A phenylalanine on a helix, followed a turn later by a glycine, marked the site on the target, a TonB C-terminal domain-containing protein from Pseudomonadota. The binder was a nanobody. Every structure and binding outcome here came from computation rather than experiment.

Target sequence: MILALLLQTAMPPMPAWDMMPPLRLREERHVSAESSQFVAGEYAQGHCARPGAMPHLSLDVALLIDHDGTVAASVPRAIDCPTVEQFAAGLATGWARGNLARRARRIGWYRLRLDFDWTG

Starting nanobody: QVQLVESGGGLVQTGGSLRLSCAASGRTSDIFNVGWFRQAPGKEREFVSSIFIEIGAPFYANSVKGRFTISRDNAKNTVYLQMNSLKAEDTAVYYCAAGTTTSSDGDPFGGYDYWGQGTQVTVSS

Backbone model:
């Protein structure tokens, strides 16, 4: 009875970004050209508060991996650009879903880096 | 194998509302994102809206922001597009599309693998 109420506890706190191990994927994923063009468009349209001078962006997403290898939470690194942050969180979640290496199946927070590049 | 069926299209007056549905069947657990696209006669197909199914994060074309709302009901394997304040320029065939984790890098603006047959939306003055 009381155990059922305790099963709804909050997520464990996210550690500092540099303390999170990288998430190891079974199959590597890469940001598509279309995804990089979306990011470029958000900067070009002024939807991000600080337009980048460089034609690239590296953005970390923190993923909380549960005991079944399920992505229980995703938290994009804040870069003052909510649309790109949410986009990165969605991509990272999809990359991890059903795609974890054996070592990455331990419960905890992991980071996954997305590299957007629109040189052209 | 994923099958998508759109419904809810029709004829409405300017300023009216419609709600489109996209029902998914087959290997729906593989669906990563769902998008709505539209095509008017003689024009290129254009992005309308999309949603990441897992996190529920929506995205909209600038022409529909504030008027259209995308949502999902994962228990029913259905995505909805609520279209309010309809204008004549919204007249088009609306297509539902799905991307899967096995065939794309999850781009919500393109690279969709499965497409529905479309539903006609006509906005008259």
């Amino acid at each position: 009875m009381i155990l059922a109420l305790l099963l709804q506890t909050a997520m464990p706190p996210m550690p500092a970004w540099d303390m999170m191990p990288p998430l190891r994927l079974r199959e590597e994923r890469h940001v598509s050209a279309e995804s990089s063009q979306f990011v470029a468009g958000e900067y070009a349209q002024g939807h991000c508060a600080r337009p980048g001078a460089m034609p690239h962006l590296s953005l970390d997403v923190a993923l909380l991996i549960d005991h079944d290898g399920t992505v229980a939470a995703s938290v994009p690194r804040a870069i003052d650009c909510p649309t790109v942050e949410q986009f990165a969180a969605g991509l990272a979640t999809g990359w991890a879903r059903g795609n974890l290496a054996r070592r990455a199946r331990r419960i905890g927070w992991y980071r996954l880096r997305l590299d957007f590049d629109w040189t052209g | 194998q994923v099958q998508l069926v759109e419904s809810g299209g029709g004829l409405v007056q300017t300023g009216g509302s419609l709600r489109l549905s996209c029902a998914a069947s087959g290997r729906t657990s593989d669906i990563f994102n769902v998008g709505w696209f539209r095509q008017a006669p003689g024009k290129e197909r254009e992005f309308v809206s999309s949603i990441f199914i897992e996190i529920g994060a929506p995205f909209y074309a600038n022409s529909v922001k504030g008027r259209f709302t995308i949502s999902r009901d994962n228990a029913k394997n259905t995505v909805y597009l609520q279209m309010n304040s309809l204008k004549a320029e919204d007249t088009a065939v609306y297509y539902c599309a799905a991307g899967t984790t096995t065939s794309s890098d999850g781009d919500p603006f393109g690279g969709y693998d499965y497409w529905g047959q479309g539903t006609q939306v006509t906005v008259s003055s």

Numbering ran sequentially along each chain rather than by an antibody scheme. The site comprised the target's helical stretch around F87, G90 and W95, the helical residues E34, S35 and F38, and the loop residues R29, S32 and R97.

## Mutant 1

F52->L in CDR2 was combined with D105->E, G106->Y and D107->K in CDR3. F52 had rested on target F87 and G90, D105 had a backbone hydrogen bond to W95, G106 grazed L91, and D107 lay near the like-charged E34. This mutant was predicted to bind less tightly than the starting design. It could not be placed reliably, and no single change could be blamed.

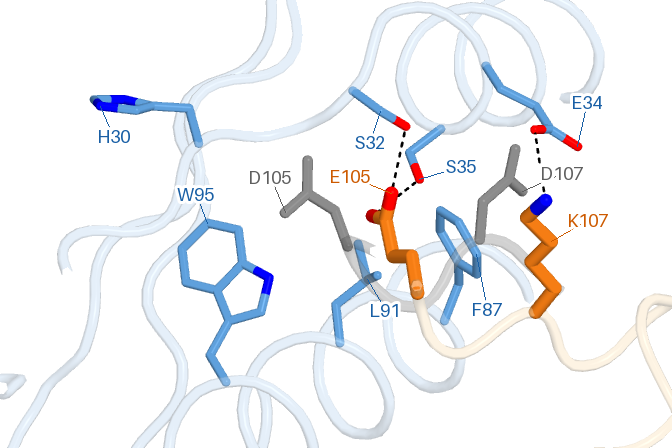
Binder changes D105->E and D107->K near target S32, E34 and W95, with old side chains gray, new ones orange and target residues blue. Only one of the repeated predictions is pictured each time, with dashes for its possible hydrogen bonds; a bond that most other predictions lack is treated as absent in the text.

## Mutant 2

D30->Q and F32->T in CDR1 accompanied F52->L and F59->M in CDR2. D30 had brushed target R97, while the phenylalanines covered F87, G90 and G94. Predicted affinity sank far below that of the starting design. The binding position became uncertain, perhaps because so much aromatic surface disappeared at once.

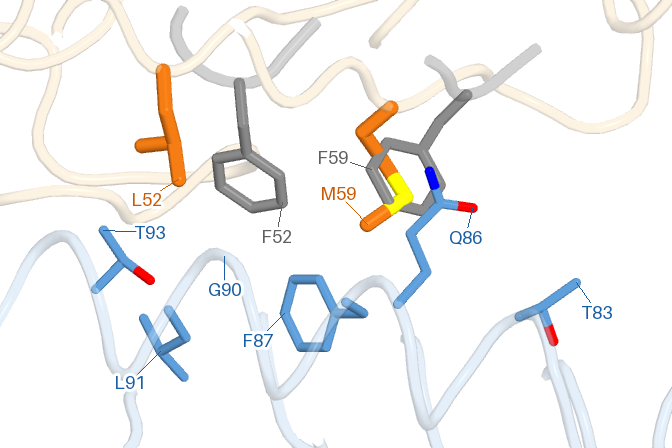
F52->L and F59->M beside target F87, G90 and L91.

## Mutant 3

S29->F altered a CDR1 residue whose backbone hydrogen-bonded to target R97. In the model, the binder became no more or less sticky. The bond survived and the ring lay against R97, but binder F109 lost contact with target F87, possibly cancelling any gain. The change was not kept.

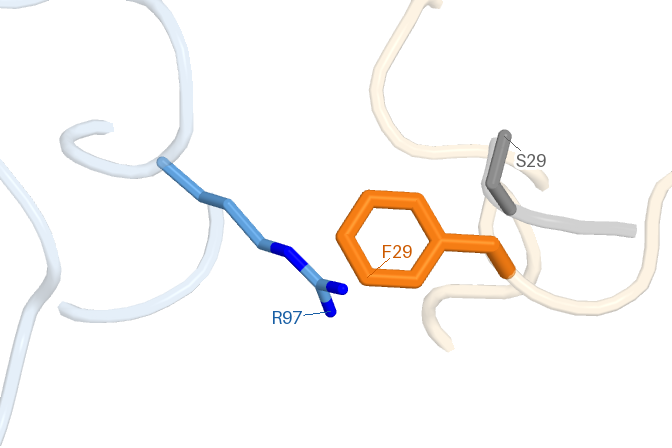
S29->F beside target R97.

## Mutant 4

F109->L replaced the CDR3 ring that nestled against target F38 and F87. Put simply, the binder was predicted to stick far less tightly. No dependable arrangement emerged, suggesting that leucine was a poor substitute among these aromatic neighbors.

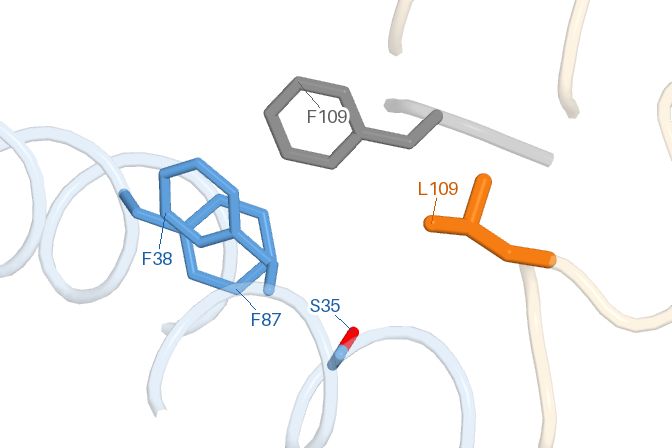
F109->L, laid onto the earlier design's pose, with target S35, F38 and F87.

## Mutant 5

D105->L changed the CDR3 residue with a backbone hydrogen bond to target W95. The complex was predicted to form about as readily as before. Leucine only skimmed L91 and W95, and the bond disappeared, so the aspartate seemed dispensable here. The starting design remained the best design so far.

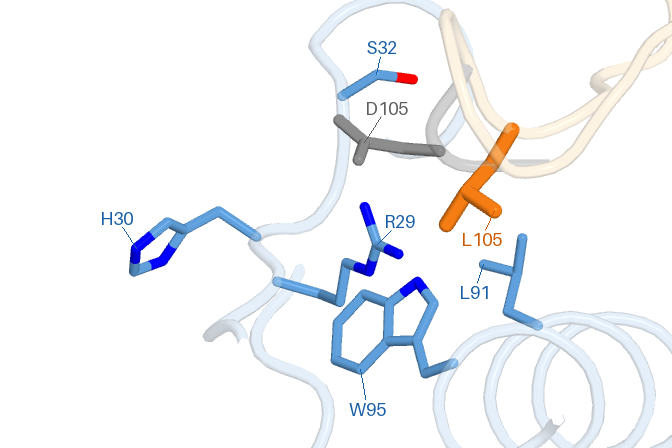
D105->L near target L91 and W95.

## Mutant 6

F52->D put an acid in place of the CDR2 ring lying on target F87 and G90. Taken alone, this change was predicted to weaken binding greatly. The mutant found no convincing fit, probably because it traded hydrophobic contact for a charge that was costly to bury.

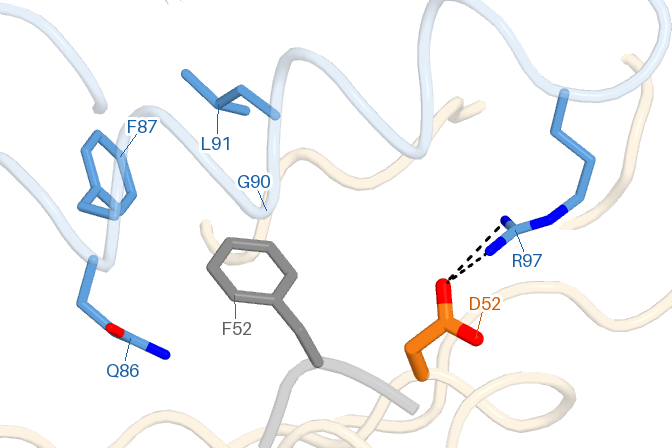
F52->D facing target F87, G90 and L91.

## Mutant 7

G106->L added a side chain in CDR3 where glycine had scarcely reached target L91. Predicted affinity rose far above that of the starting design. Leucine settled against target R29 and W95, and binder D107 gained contact with S32. The new side chain probably filled vacant space beside the tryptophan ring. This mutant became the best design so far.

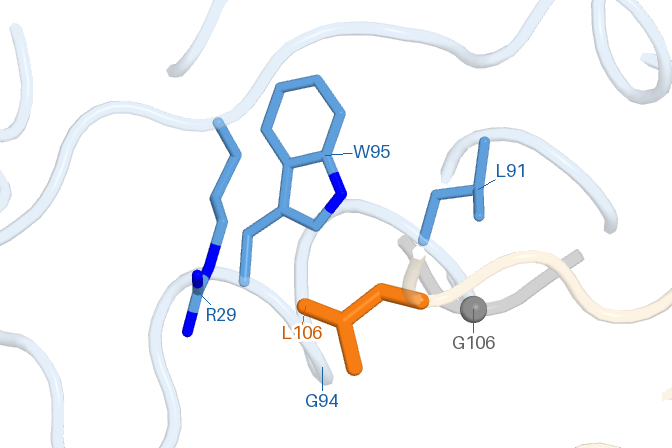
G106->L among target R29, L91 and W95.

## Mutant 8

F32->T, I55->T, F59->I and F109->M spanned all three CDRs. F32 had touched target L91 and G94, I55 had touched A89 and G90, and F59 and F109 had both met F38 and F87. Together, the changes left the modelled binder far less sticky than the best design so far. Its placement was unreliable, plausibly because the hydrophobic face had been pared back throughout.

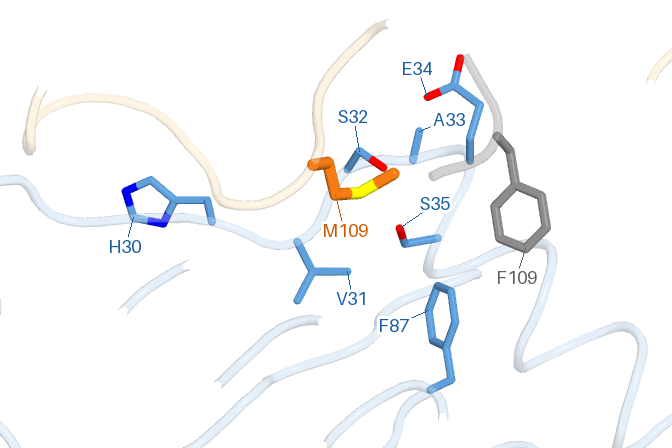
F109->M, laid onto the earlier design's pose, near target E34, S35 and F87.

## Mutant 9

F59->Y came with T101->I, D107->G and F109->D. The phenylalanines had leaned on target F38 and F87, T101 had lightly met R29, G94 and R97, and D107 had hydrogen-bonded to S32 near E34. The binder was predicted to hold on far less tightly, and its position could not be established. An acid at 109, facing aromatic rings and close to target E34, was a likely cause, though it was not isolated.

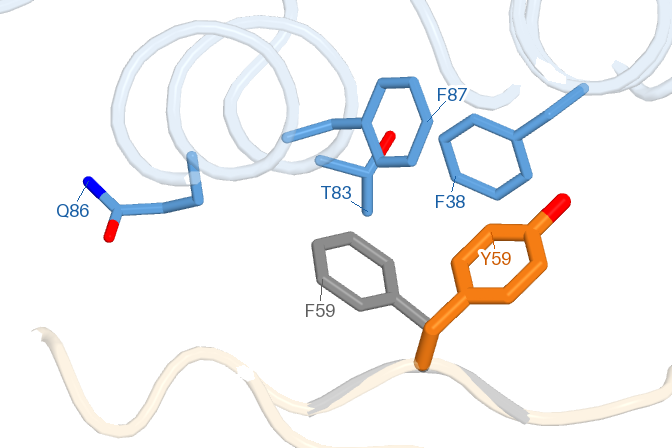
F59->Y, laid onto the earlier design's pose, beside target F38 and F87.

## Mutant 10

F109->L was tried again, now alongside binder L106, with the original ring still against target F38 and F87. The complex was predicted to form far less readily than with the best design so far. Leucine reached both residues, so the contacts alone did not explain the loss. A broad, flat ring may have fitted them better.

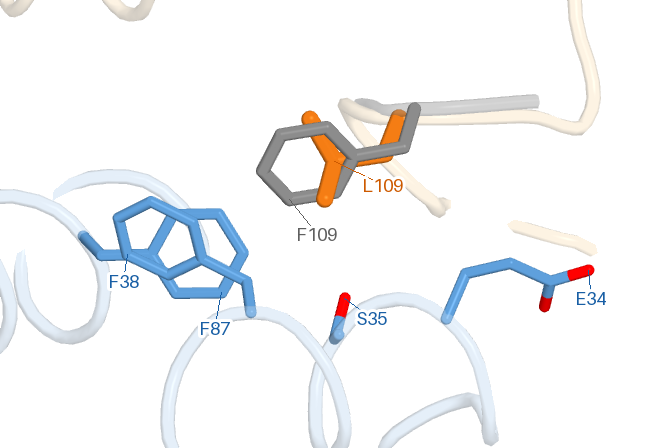
F109->L beside target E34, S35, F38 and F87.

## Mutant 11

E54->D shortened the CDR2 acid that touched target T93 and R97 and formed a salt bridge with the latter. This mutant was predicted to bind more tightly than the best design so far, and replaced it. Aspartate kept the salt bridge and the T93 contact. No new contact accounted for the gain, although a shorter side chain may have paid less for being held still.

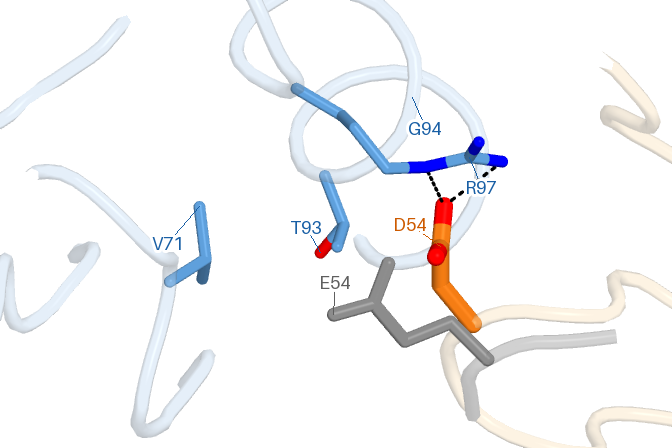
E54->D near target T93 and R97.

## Mutant 12

D54->L removed the charge from that residue, which had touched target T93 and paired with R97. Predicted affinity fell below that of the best design so far. Leucine lay against both residues but could form no salt bridge, suggesting that the charge mattered. Aspartate was retained.

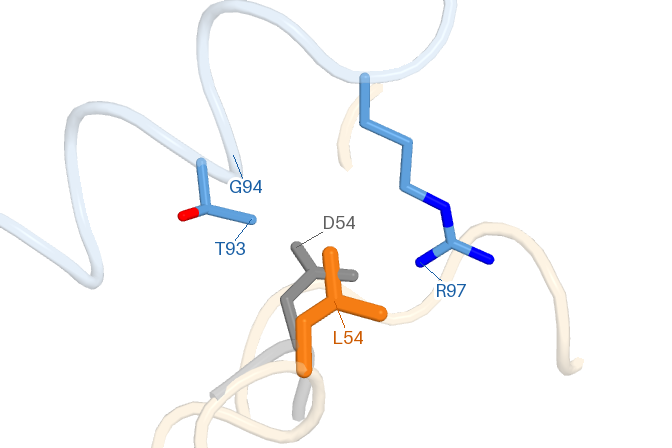
D54->L near target T93, G94 and R97.

## Mutant 13

S29->F and F32->Y in CDR1 joined S104->Y and F109->H in CDR3. S29 had bonded through its backbone to target R97, F32 had covered L91 and G94, S104 had grazed R29, and F109 had met F38 and F87. In the model, the binder became far less sticky and had no trustworthy position. S29->F had been tolerated earlier, so suspicion fell on the other changes without singling one out.

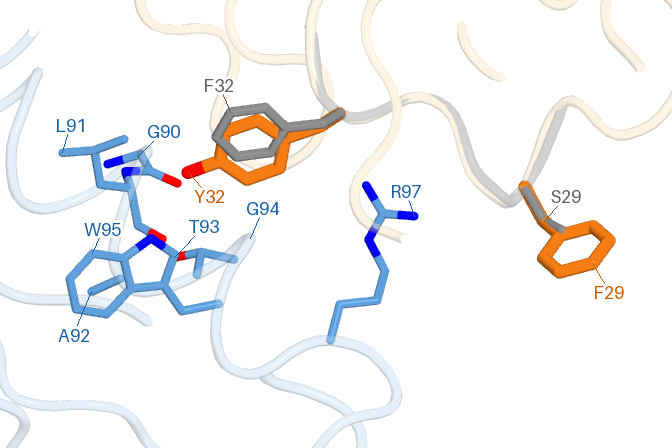
F32->Y and S29->F, laid onto the earlier design's pose, with target L91, G94 and R97.

## Mutant 14

G99->I, T102->S, S103->A and D107->S all lay in CDR3. G99 and T102 had no lasting target contact, S103 had a backbone hydrogen bond to target R29, and D107 had bonded to S32 beside the like-charged E34. The binder was predicted to stick more tightly, and this became the best design so far.

I99 and S102 still made no steady contact, A103 merely brushed R29, and S107 skimmed S32, S35 and L91. Binder L106 gained a backbone hydrogen bond to target W95, while D105 took over both the S32 bond and the unfavorable proximity to E34. The loop may have seated better, but no single change could be credited.

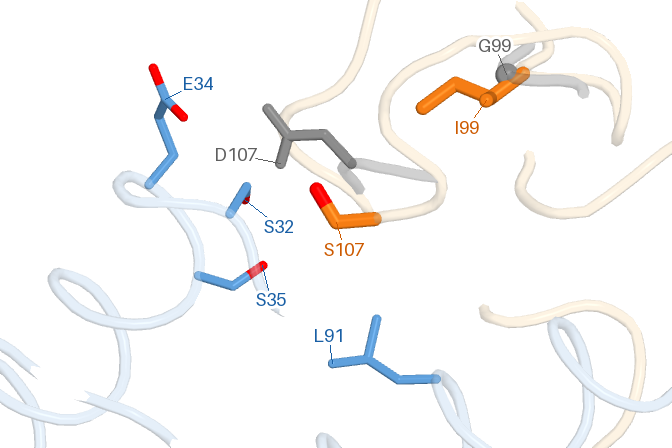
D107->S and G99->I, with target S32, E34, S35 and L91.

## Mutant 15

T101->V swapped a hydroxyl for a methyl in a CDR3 residue whose backbone hydrogen-bonded to target R29. The complex was predicted to form less readily than with the best design so far. Valine kept that bond and touched R97, and binder A103 gained a backbone bond to R29. However, binder L106 lost its bond to W95 and F109 lost contact with S35, suggesting an unfavorable shift of the loop.

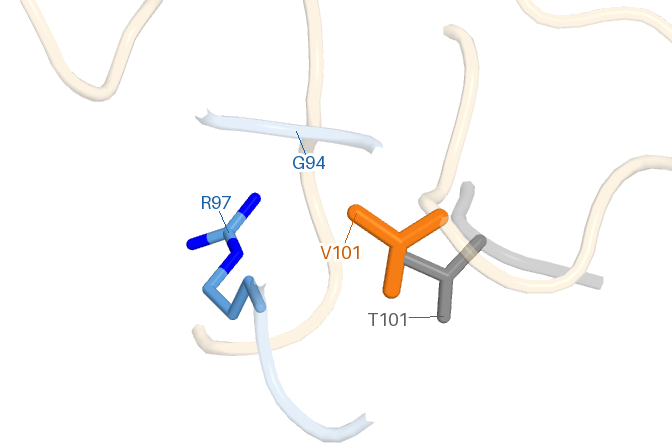
T101->V near target G94 and R97.

## What the predictions favored

Mutant 14 was the best overall, carrying E54->D, G99->I, T102->S, S103->A, G106->L and D107->S. Its modelled interface was confident, and its predicted binding far exceeded that of the starting design.

Final nanobody: QVQLVESGGGLVQTGGSLRLSCAASGRTSDIFNVGWFRQAPGKEREFVSSIFIDIGAPFYANSVKGRFTISRDNAKNTVYLQMNSLKAEDTAVYYCAAITTSASDLSPFGGYDYWGQGTQVTVSS

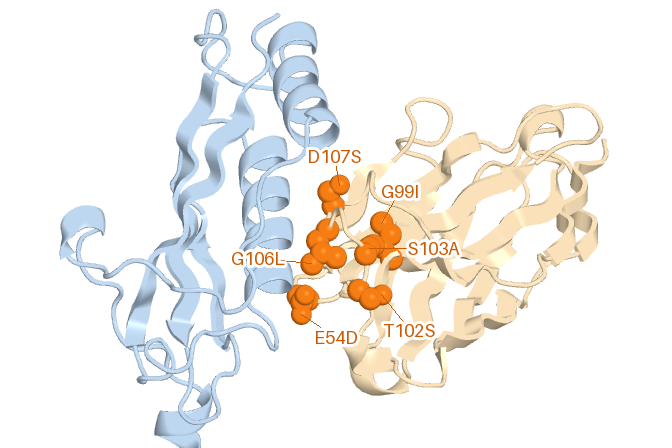
The final complex, with the target pale blue, the binder pale orange and side chains differing from the start shown as orange spheres.

The predictions favored a hydrophobic face over target F38, F87 and the helix through G94. Binder F109 and F52 had the clearest support, from single changes, whereas F32, I55 and F59 were changed only in combinations. Leucine at binder 106, against target R29 and W95, gave the only large predicted gain from one change.

At the polar edge, target R97 favored an acid at binder 54, preferably aspartate. Threonine was preferred to valine at binder 101, while positions 29 and 105 each tolerated a hydrophobic replacement in the starting design. The changes to avoid were leucine at 109, an acid at 52, loss of the charge at 54, and removal of several interface rings at once.